Biochemist: What surface of the target does the binder cover?

Structural biologist: A patch of beta strands and neighboring loops on a DUF2188 domain-containing protein from Xanthomonadales, where valines and aromatic rings sit beside acids and amides. Every structure and outcome here is computed, with no experimental confirmation.

Biochemist: The target sequence is MSPLPFKQGGSIVVVFDIPFESVGPGLWLLQKNEFEVGEFCSRDDALECAINEARRIEAANAASDIVLNIEGNDGVWRAFDTSIKPYASRVQHA

The starting binder is NELKEENIGNLLNLIVEVEGVTREEIYELIDLVEEELEEEGIVAIAKPYPKRNGKYELRVFVPLKRLTPEAVERAKEITRRKVKEFLQ

Predicted structure:
């Protein structure tokens, strides 16, 4: 498990970045702040890991502020809090 | 470059599209924004997000729990000004 990010002003801010595209065949990188913290065979796996880790950090430190920043297939980054579900907010057909 | 805002739980996300800069330059801009926010006592993390069209999206994540409305407006103004100054 990666170390917690540096505290600023008594809050911990954690940003997970989940890109839409792989960096190589079958290779998705998950970033936590400025650090790569995982390699995954699919984007869905990277996202699930980010959500689980975000929830673990939140449970361990209620003062943390966590955002999951997810790039869609349209190239637009969308930010979510830890209440996001891996499939419900990603697999909408509307 | 228009500054957009969204709230994510207890975080304010400030978003500015930036074009005409290299990867090295966007990270310099990030550092400048974070430095001035820190000087003003505003906790934030700024990150660049490459877009498919060769532009960047600069995002500044600002925890709201400990900020006055005046500090929030200052964070927005600092972000706008640093981007504008950097691109001149």
């Amino acid at each position: 498990m990666s170390p917690l990010p540096f505290k600023q002003g008594g809050s911990i801010v954690v940003v997970f970045d989940i890109p839409f595209e792989s960096v190589g065949p079958g290779l998705w990188l998950l970033q936590k702040n400025e650090f790569e913290v995982g390699e995954f065979c699919s984007r869905d796996d990277a996202l699930e890991c980010a959500i689980n880790e975000a929830r673990r950090i939140e449970a361990a430190n209620a003062a943390s502020d966590i955002v999951l920043n997810i790039e869609g297939n349209d190239g637009v980054w969308r930010a979510f809090d830890t209440s996001i579900k891996p499939y419900a907010s990603r697999v909408q057909h509307a | 470059n228009e500054l957009k805002e969204e709230n994510i739980g207890n975080l304010l996300n400030l978003i500015v599209e930036v074009e005409g800069v290299t990867r090295e330059e966007i990270y310099e801009l990030i550092d400048l924004v974070e430095e001035e926010l820190e000087e003003e006592g505003i906790v934030a993390i700024a990150k660049p997000y490459p877009k498919r069209n060769g532009k960047y999206e600069l995002r500044v994540f600002v925890p709201l729990k400990r900020l006055t409305p005046e500090a929030v407006e200052r964070a927005k103004e600092i972000t706008r000004r640093k981007v504008k100054e950097f691109l001149q």

Each candidate is compared with the template, the best design so far. What happens with L11V?

Structural biologist: Leu11, on the binder's second strand, rests against the target's Asp65 and Val67. The mutation is expected to enhance affinity, and this candidate becomes the template. Valine keeps the same partners, so the contacts don't explain the gain. Its shorter, beta-branched side chain may suit the strand better.

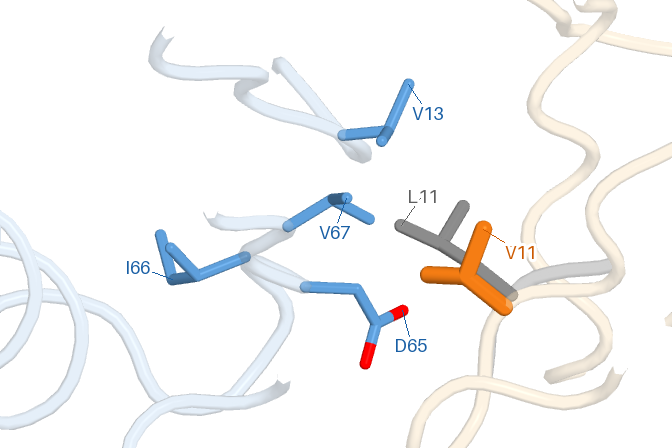
L11V beside the target's Asp65 and Val67, with the old side chain gray, the new one orange and target residues blue. The close-ups each come from a single predicted structure, whose polar contacts are dashed; the description keeps to bonds found in a majority of the models.

Biochemist: What about K47E, on the third strand?

Structural biologist: The binder's Lys47 forms a salt bridge with the target's Asp17, hydrogen-bonds to the Asn33 backbone and lies against Val15. Glutamate is predicted to be severely damaging, and the complex can no longer be modelled reliably. Presumably the reversed charge repels Asp17, and a carboxylate cannot donate the hydrogen bond either.

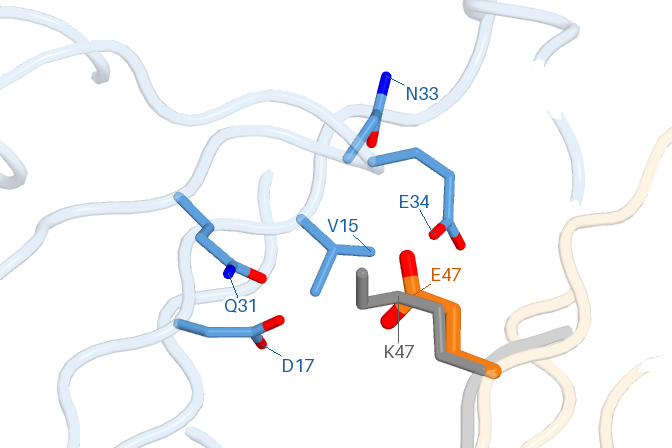
K47E laid onto the template's pose, near the target's Val15, Asp17 and Asn33.

Biochemist: And P63V?

Structural biologist: Pro63, on the binder's fourth strand, touches the target's Val13. The mutation is predicted to be tolerated, without a gain, so the template stands. Valine keeps that contact and reaches the target's Asp65, while the binder's Lys65 loses a hydrogen bond to the target's Ala62 backbone. Either small nonpolar residue seems adequate.

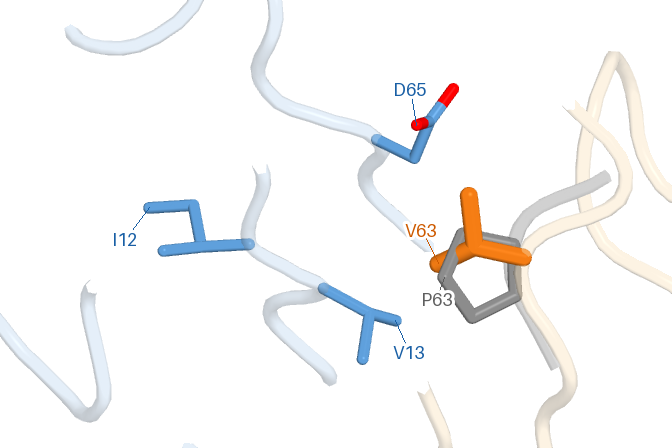
P63V with the target's Ile12, Val13 and Asp65.

Biochemist: What does I45Y do?

Structural biologist: Ile45, on the binder's third strand, also sits against the target's Val13. Tyrosine is predicted to boost binding and is carried forward. It trades Val13 for the target's Lys7, Val15 and Asn33, and hydrogen-bonds to Glu34 there. The binder's own Glu34 pairs with the target's Lys7, and its Lys47 bonds to the target's Gln31, though its Lys65 releases the target's Ala62. A broad ring with a polar tip probably suits this partly hydrophobic, partly polar spot.

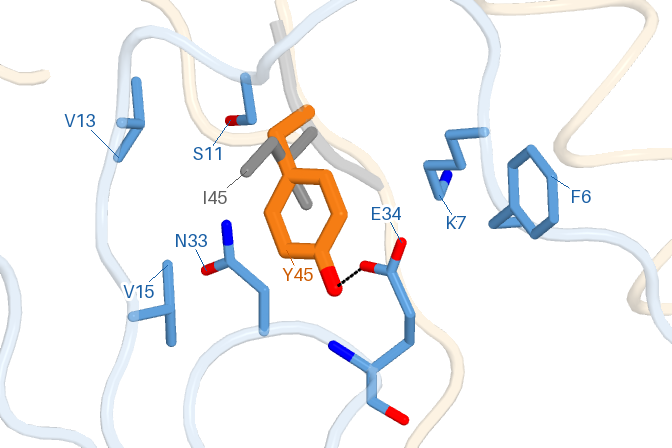
I45Y among the target's Lys7, Val13, Val15, Asn33 and Glu34.

Biochemist: How does V43I compare?

Structural biologist: Val43, in a binder loop, contacts the target's Ile12. Predicted binding is essentially unchanged, and valine stays. Isoleucine meets the same residue, and the binder's Arg52 and Phe61 pick up the target's Asp74 and Val13, respectively. The extra carbon apparently fits but adds little.

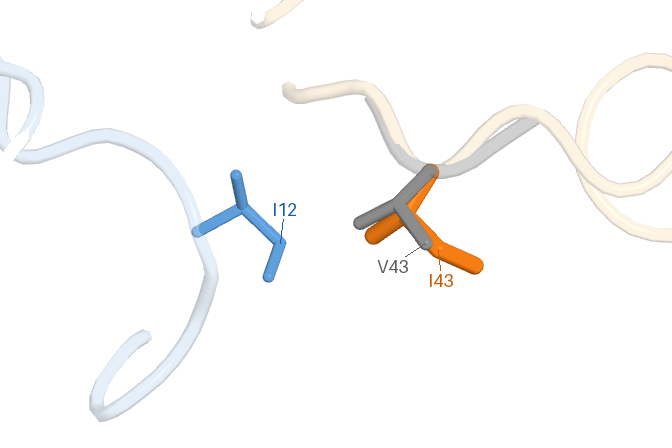
V43I next to the target's Ile12.

Biochemist: Suppose the mutation is Y45R.

Structural biologist: That replaces the binder ring lying across the target's Lys7, Val15 and Asn33 and bonding to Glu34. It is expected to reduce affinity. Arginine touches the target's Asn33 and hydrogen-bonds to it and to the Val13 backbone, but gives up the other partners. The new polar bonds evidently fail to make up for the ring's broader coverage.

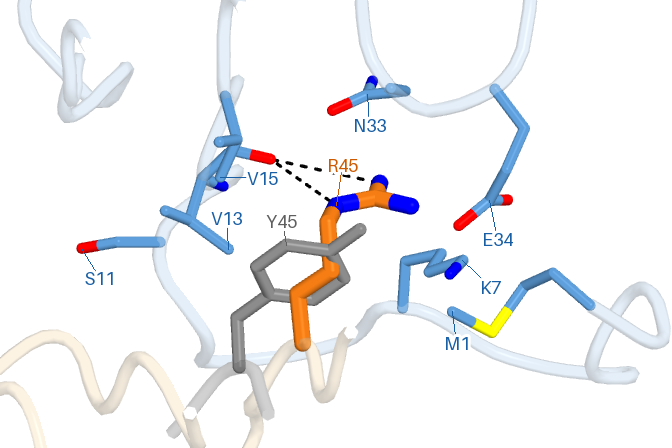
Y45R with the target's Lys7, Val13, Val15, Asn33 and Glu34.

Biochemist: What about V11L, now that the binder has Tyr45?

Structural biologist: The binder's Val11 sits against the target's Asp65 and Val67. Restoring leucine is predicted to diminish binding. It keeps both partners and even adds the target's Val13, so touching more residues need not help. The preference for valine holds in both backgrounds, perhaps because of shape or strand propensity.

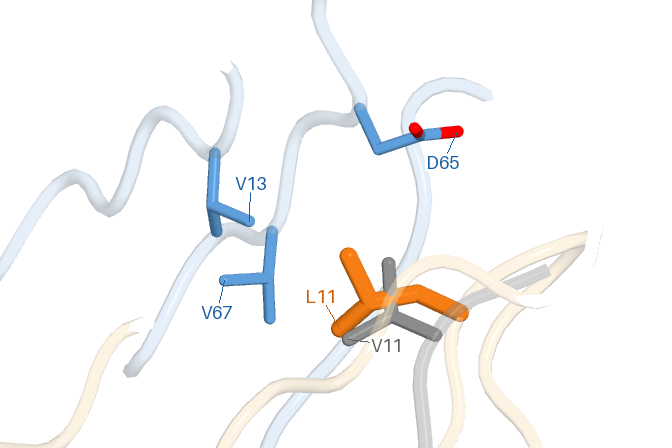
V11L beside the target's Val13, Asp65 and Val67.

Biochemist: How does I8T fare?

Structural biologist: Ile8, on the binder's first strand, nestles against the target's Val67, Ala79, Phe80 and Asp81. Threonine is predicted to be damaging. It retains only Ala79 and Phe80, and the binder's Glu34 loses its salt bridge to the target's Lys7. The binder's Glu6 gains contacts with the target's Arg78 and Ala79, but these seem not to compensate for a smaller, more polar residue on a largely hydrophobic patch.

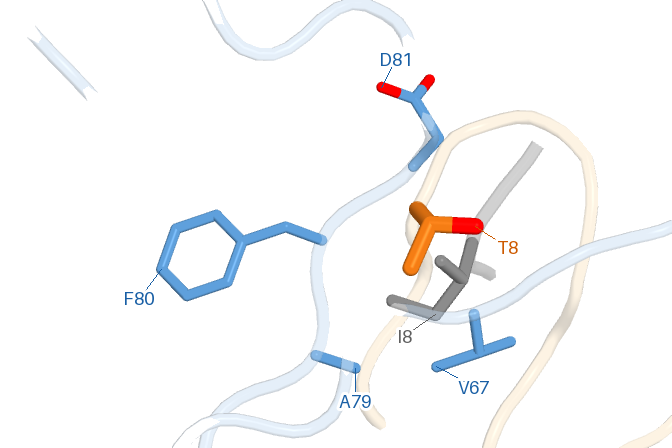
I8T against the target's Val67, Ala79, Phe80 and Asp81.

Biochemist: What if Y45F and Y49P come together?

Structural biologist: The binder's Tyr45 bonds to the target's Glu34. Tyr49, on the same strand, hydrogen-bonds to the target's Asp17 and Asn69 and lies against both, as well as Trp77. The pair is expected to reduce affinity sharply. The binder shifts: Phe45 meets the target's Phe6, Val13 and Val15, Pro49 has no lasting partner, and Ile8 loses much of its packing. Proline removes the ring and hydroxyl and can disrupt a strand, making it a likely culprit, but the two effects cannot be separated.

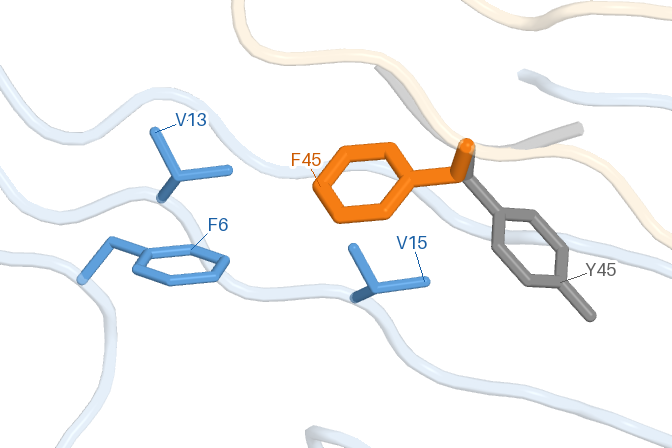
Y45F near the target's Phe6, Val13 and Val15, with the old binder laid onto the new pose.

Biochemist: And E57S with R59D?

Structural biologist: Both are on the binder's fourth strand. Glu57 only grazes the target's Trp77, whereas Arg59 rests on it and hydrogen-bonds to its backbone and to Asn69. This candidate is predicted to diminish binding. Neither new residue keeps a stable contact with the target. Aspartate is short and cannot donate side-chain hydrogen bonds, which may explain the loss, though the serine could contribute.

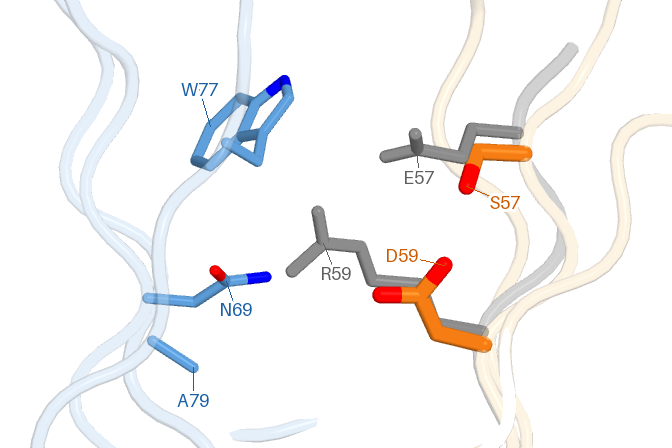
R59D and E57S near the target's Asn69, Trp77 and Ala79.

Biochemist: What is the effect of N10Q?

Structural biologist: Asn10, in a binder loop, just brushes the target's Asp65. The mutation is predicted to be neutral and is not kept. Glutamine makes the same glancing contact, as seems reasonable for a slightly longer amide at the edge of the interface.

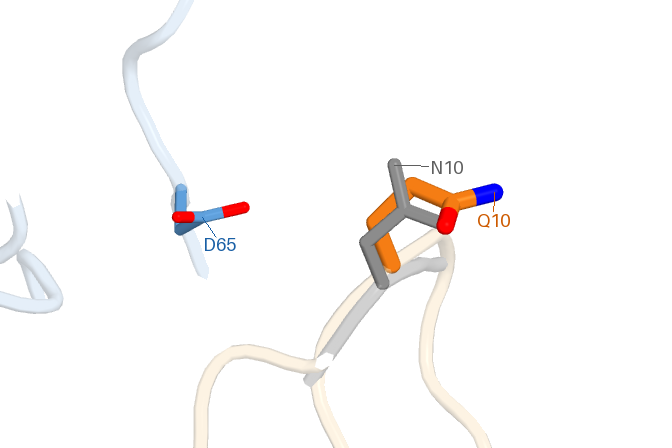
N10Q near the target's Asp65.

Biochemist: How about E6R together with Y45E?

Structural biologist: Glu6, on the binder's first strand, hardly reaches the target's Ala79, while Tyr45 spans the target's Lys7, Val15, Asn33 and Glu34. The combination is predicted to be highly damaging. Arg6 finds no consistent partner. Glu45 packs only against the target's Asn33 and lies near the target's Glu34, which the binder's Glu34 also approaches. Charge repulsion and the missing ring are plausible causes, although neither mutation appears alone.

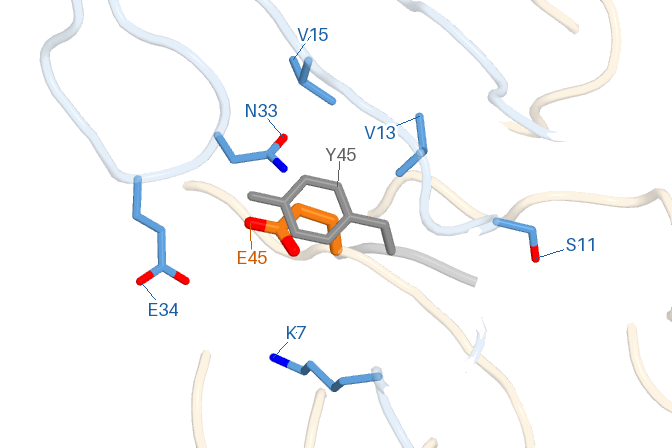
Y45E with the target's Lys7, Val15, Asn33 and Glu34.

Biochemist: What does I8S give?

Structural biologist: It replaces the binder isoleucine that meets the target's Val67, Ala79, Phe80 and Asp81, and is expected to reduce affinity. Like threonine, serine keeps just Ala79 and Phe80, and the binder's Glu34 and Tyr45 both let go of the target's Lys7. Together, these candidates suggest that position 8 needs nonpolar bulk to reach Val67.

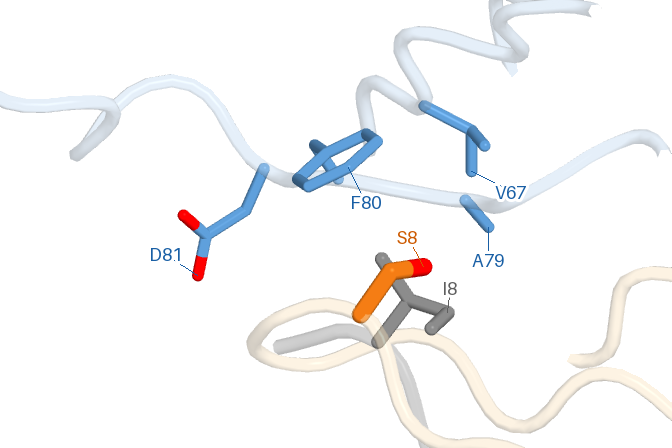
I8S against the target's Val67, Ala79, Phe80 and Asp81.

Biochemist: And N10I?

Structural biologist: The binder's Asn10 has only that marginal contact with the target's Asp65. Isoleucine is predicted to diminish binding greatly. Its own contact is equally marginal and does not explain the drop. Elsewhere, the binder's Ile8 loses the target's Val67, and its Tyr45 loses the target's Lys7. Since glutamine is tolerated, this loop may need a polar or less bulky, unbranched residue to keep its shape.

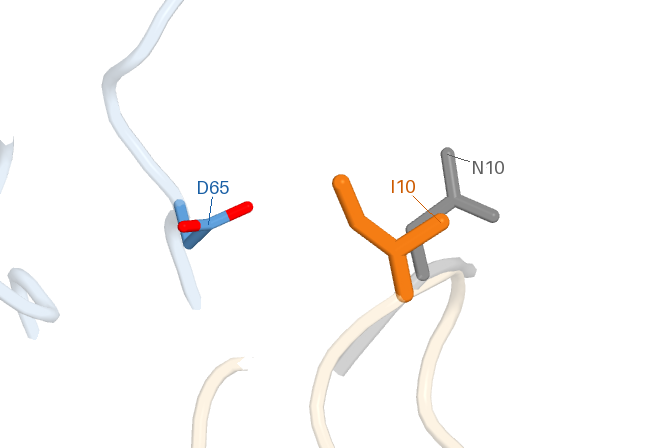
N10I near the target's Asp65.

Biochemist: What happens with I30L plus F61V?

Structural biologist: Ile30, in the binder's first helix, skims the target's Lys7, and Phe61, on its fourth strand, covers the target's Val15 and Val67. A large reduction in affinity is expected. The pose moves, leaving Leu30 without a regular partner and Val61 against the target's Val67 and Ala79. The binder's Ile8 also slips off most of its patch. Valine may be too small to span the two target valines, but a role for I30L cannot be excluded.

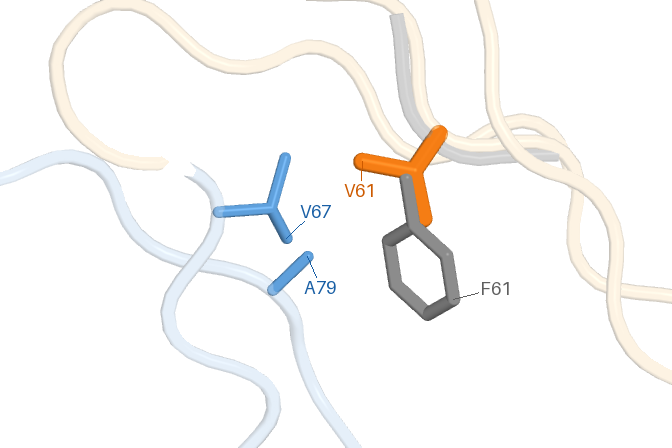
F61V near the target's Val67 and Ala79, with the old binder laid onto the new pose.

Biochemist: Consider V11L combined with Y49F.

Structural biologist: The binder's Val11 contacts the target's Asp65 and Val67, and its Tyr49 bonds to the target's Asp17 and Asn69 while resting on Trp77. Together the mutations are predicted to be severely damaging, and no trustworthy binding arrangement emerges. V11L alone costs less, so Y49F probably adds to the harm. Phenylalanine keeps the ring but lacks the hydroxyl that can bond to those polar side chains.

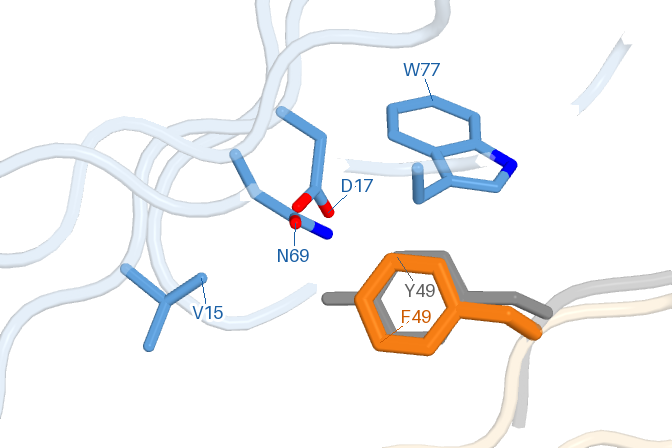
Y49F with the target's Val15, Asp17, Asn69 and Trp77.

Biochemist: What about R59Q with K65R?

Structural biologist: The binder's Arg59 lies on the target's Trp77 and bonds to its backbone and to Asn69. Lys65, in a binder loop, makes only faint contact with the target's Ala63 and Asp65. The pair is predicted to be advantageous and becomes the template. Gln59 preserves the hydrogen bonds without packing on Trp77. Arg65 forms a salt bridge with the target's Asp65, rests against Ala63 and bonds to its backbone. Arginine's broad, charged tip could account for the gain, but neither mutation can be credited alone.

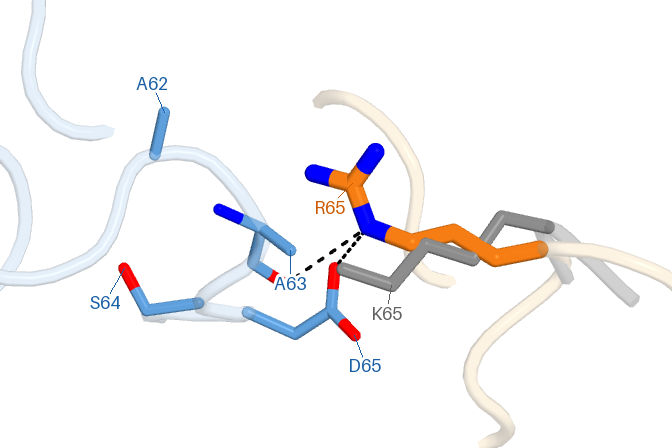
K65R beside the target's Ala62, Ala63, Ser64 and Asp65.

Biochemist: Which design comes out best overall?

Structural biologist: That candidate, carrying L11V, I45Y, R59Q and K65R. It has a confidently modelled interface and is predicted to bind far better than the starting design. Its sequence is NELKEENIGNVLNLIVEVEGVTREEIYELIDLVEEELEEEGIVAYAKPYPKRNGKYELQVFVPLRRLTPEAVERAKEITRRKVKEFLQ

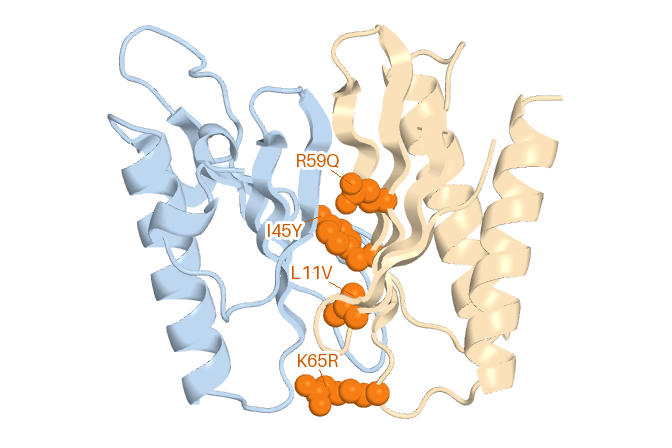
The final complex, with the target pale blue, the binder pale orange and the side chains that differ from the start as orange spheres.

Biochemist: So what does this target want from a binder?

Structural biologist: The predictions favor nonpolar cover for the target's Val13, Val15, Val67 and Ala79, supplied by the binder's Ile8, a compact Val11, probably the ring of Phe61, and proline or valine at 63. They also favor well-placed polar partners: the binder's Tyr45 for the target's Glu34, Lys47 for Asp17, and Tyr49 for Asp17 and Asn69. The best design adds a glutamine donor at binder position 59, facing the target's Asn69 and Trp77 backbone, and arginine at 65, facing Asp65, though their support comes only as a pair.

The predictions argue against an acid at binder position 47, small polar residues at 8, isoleucine at 10, leucine at 11 and arginine at 45. With less certainty, because these mutations come in pairs, they also discourage acids at 45 and 59, shrinking Phe61, and taking the hydroxyl from Tyr49.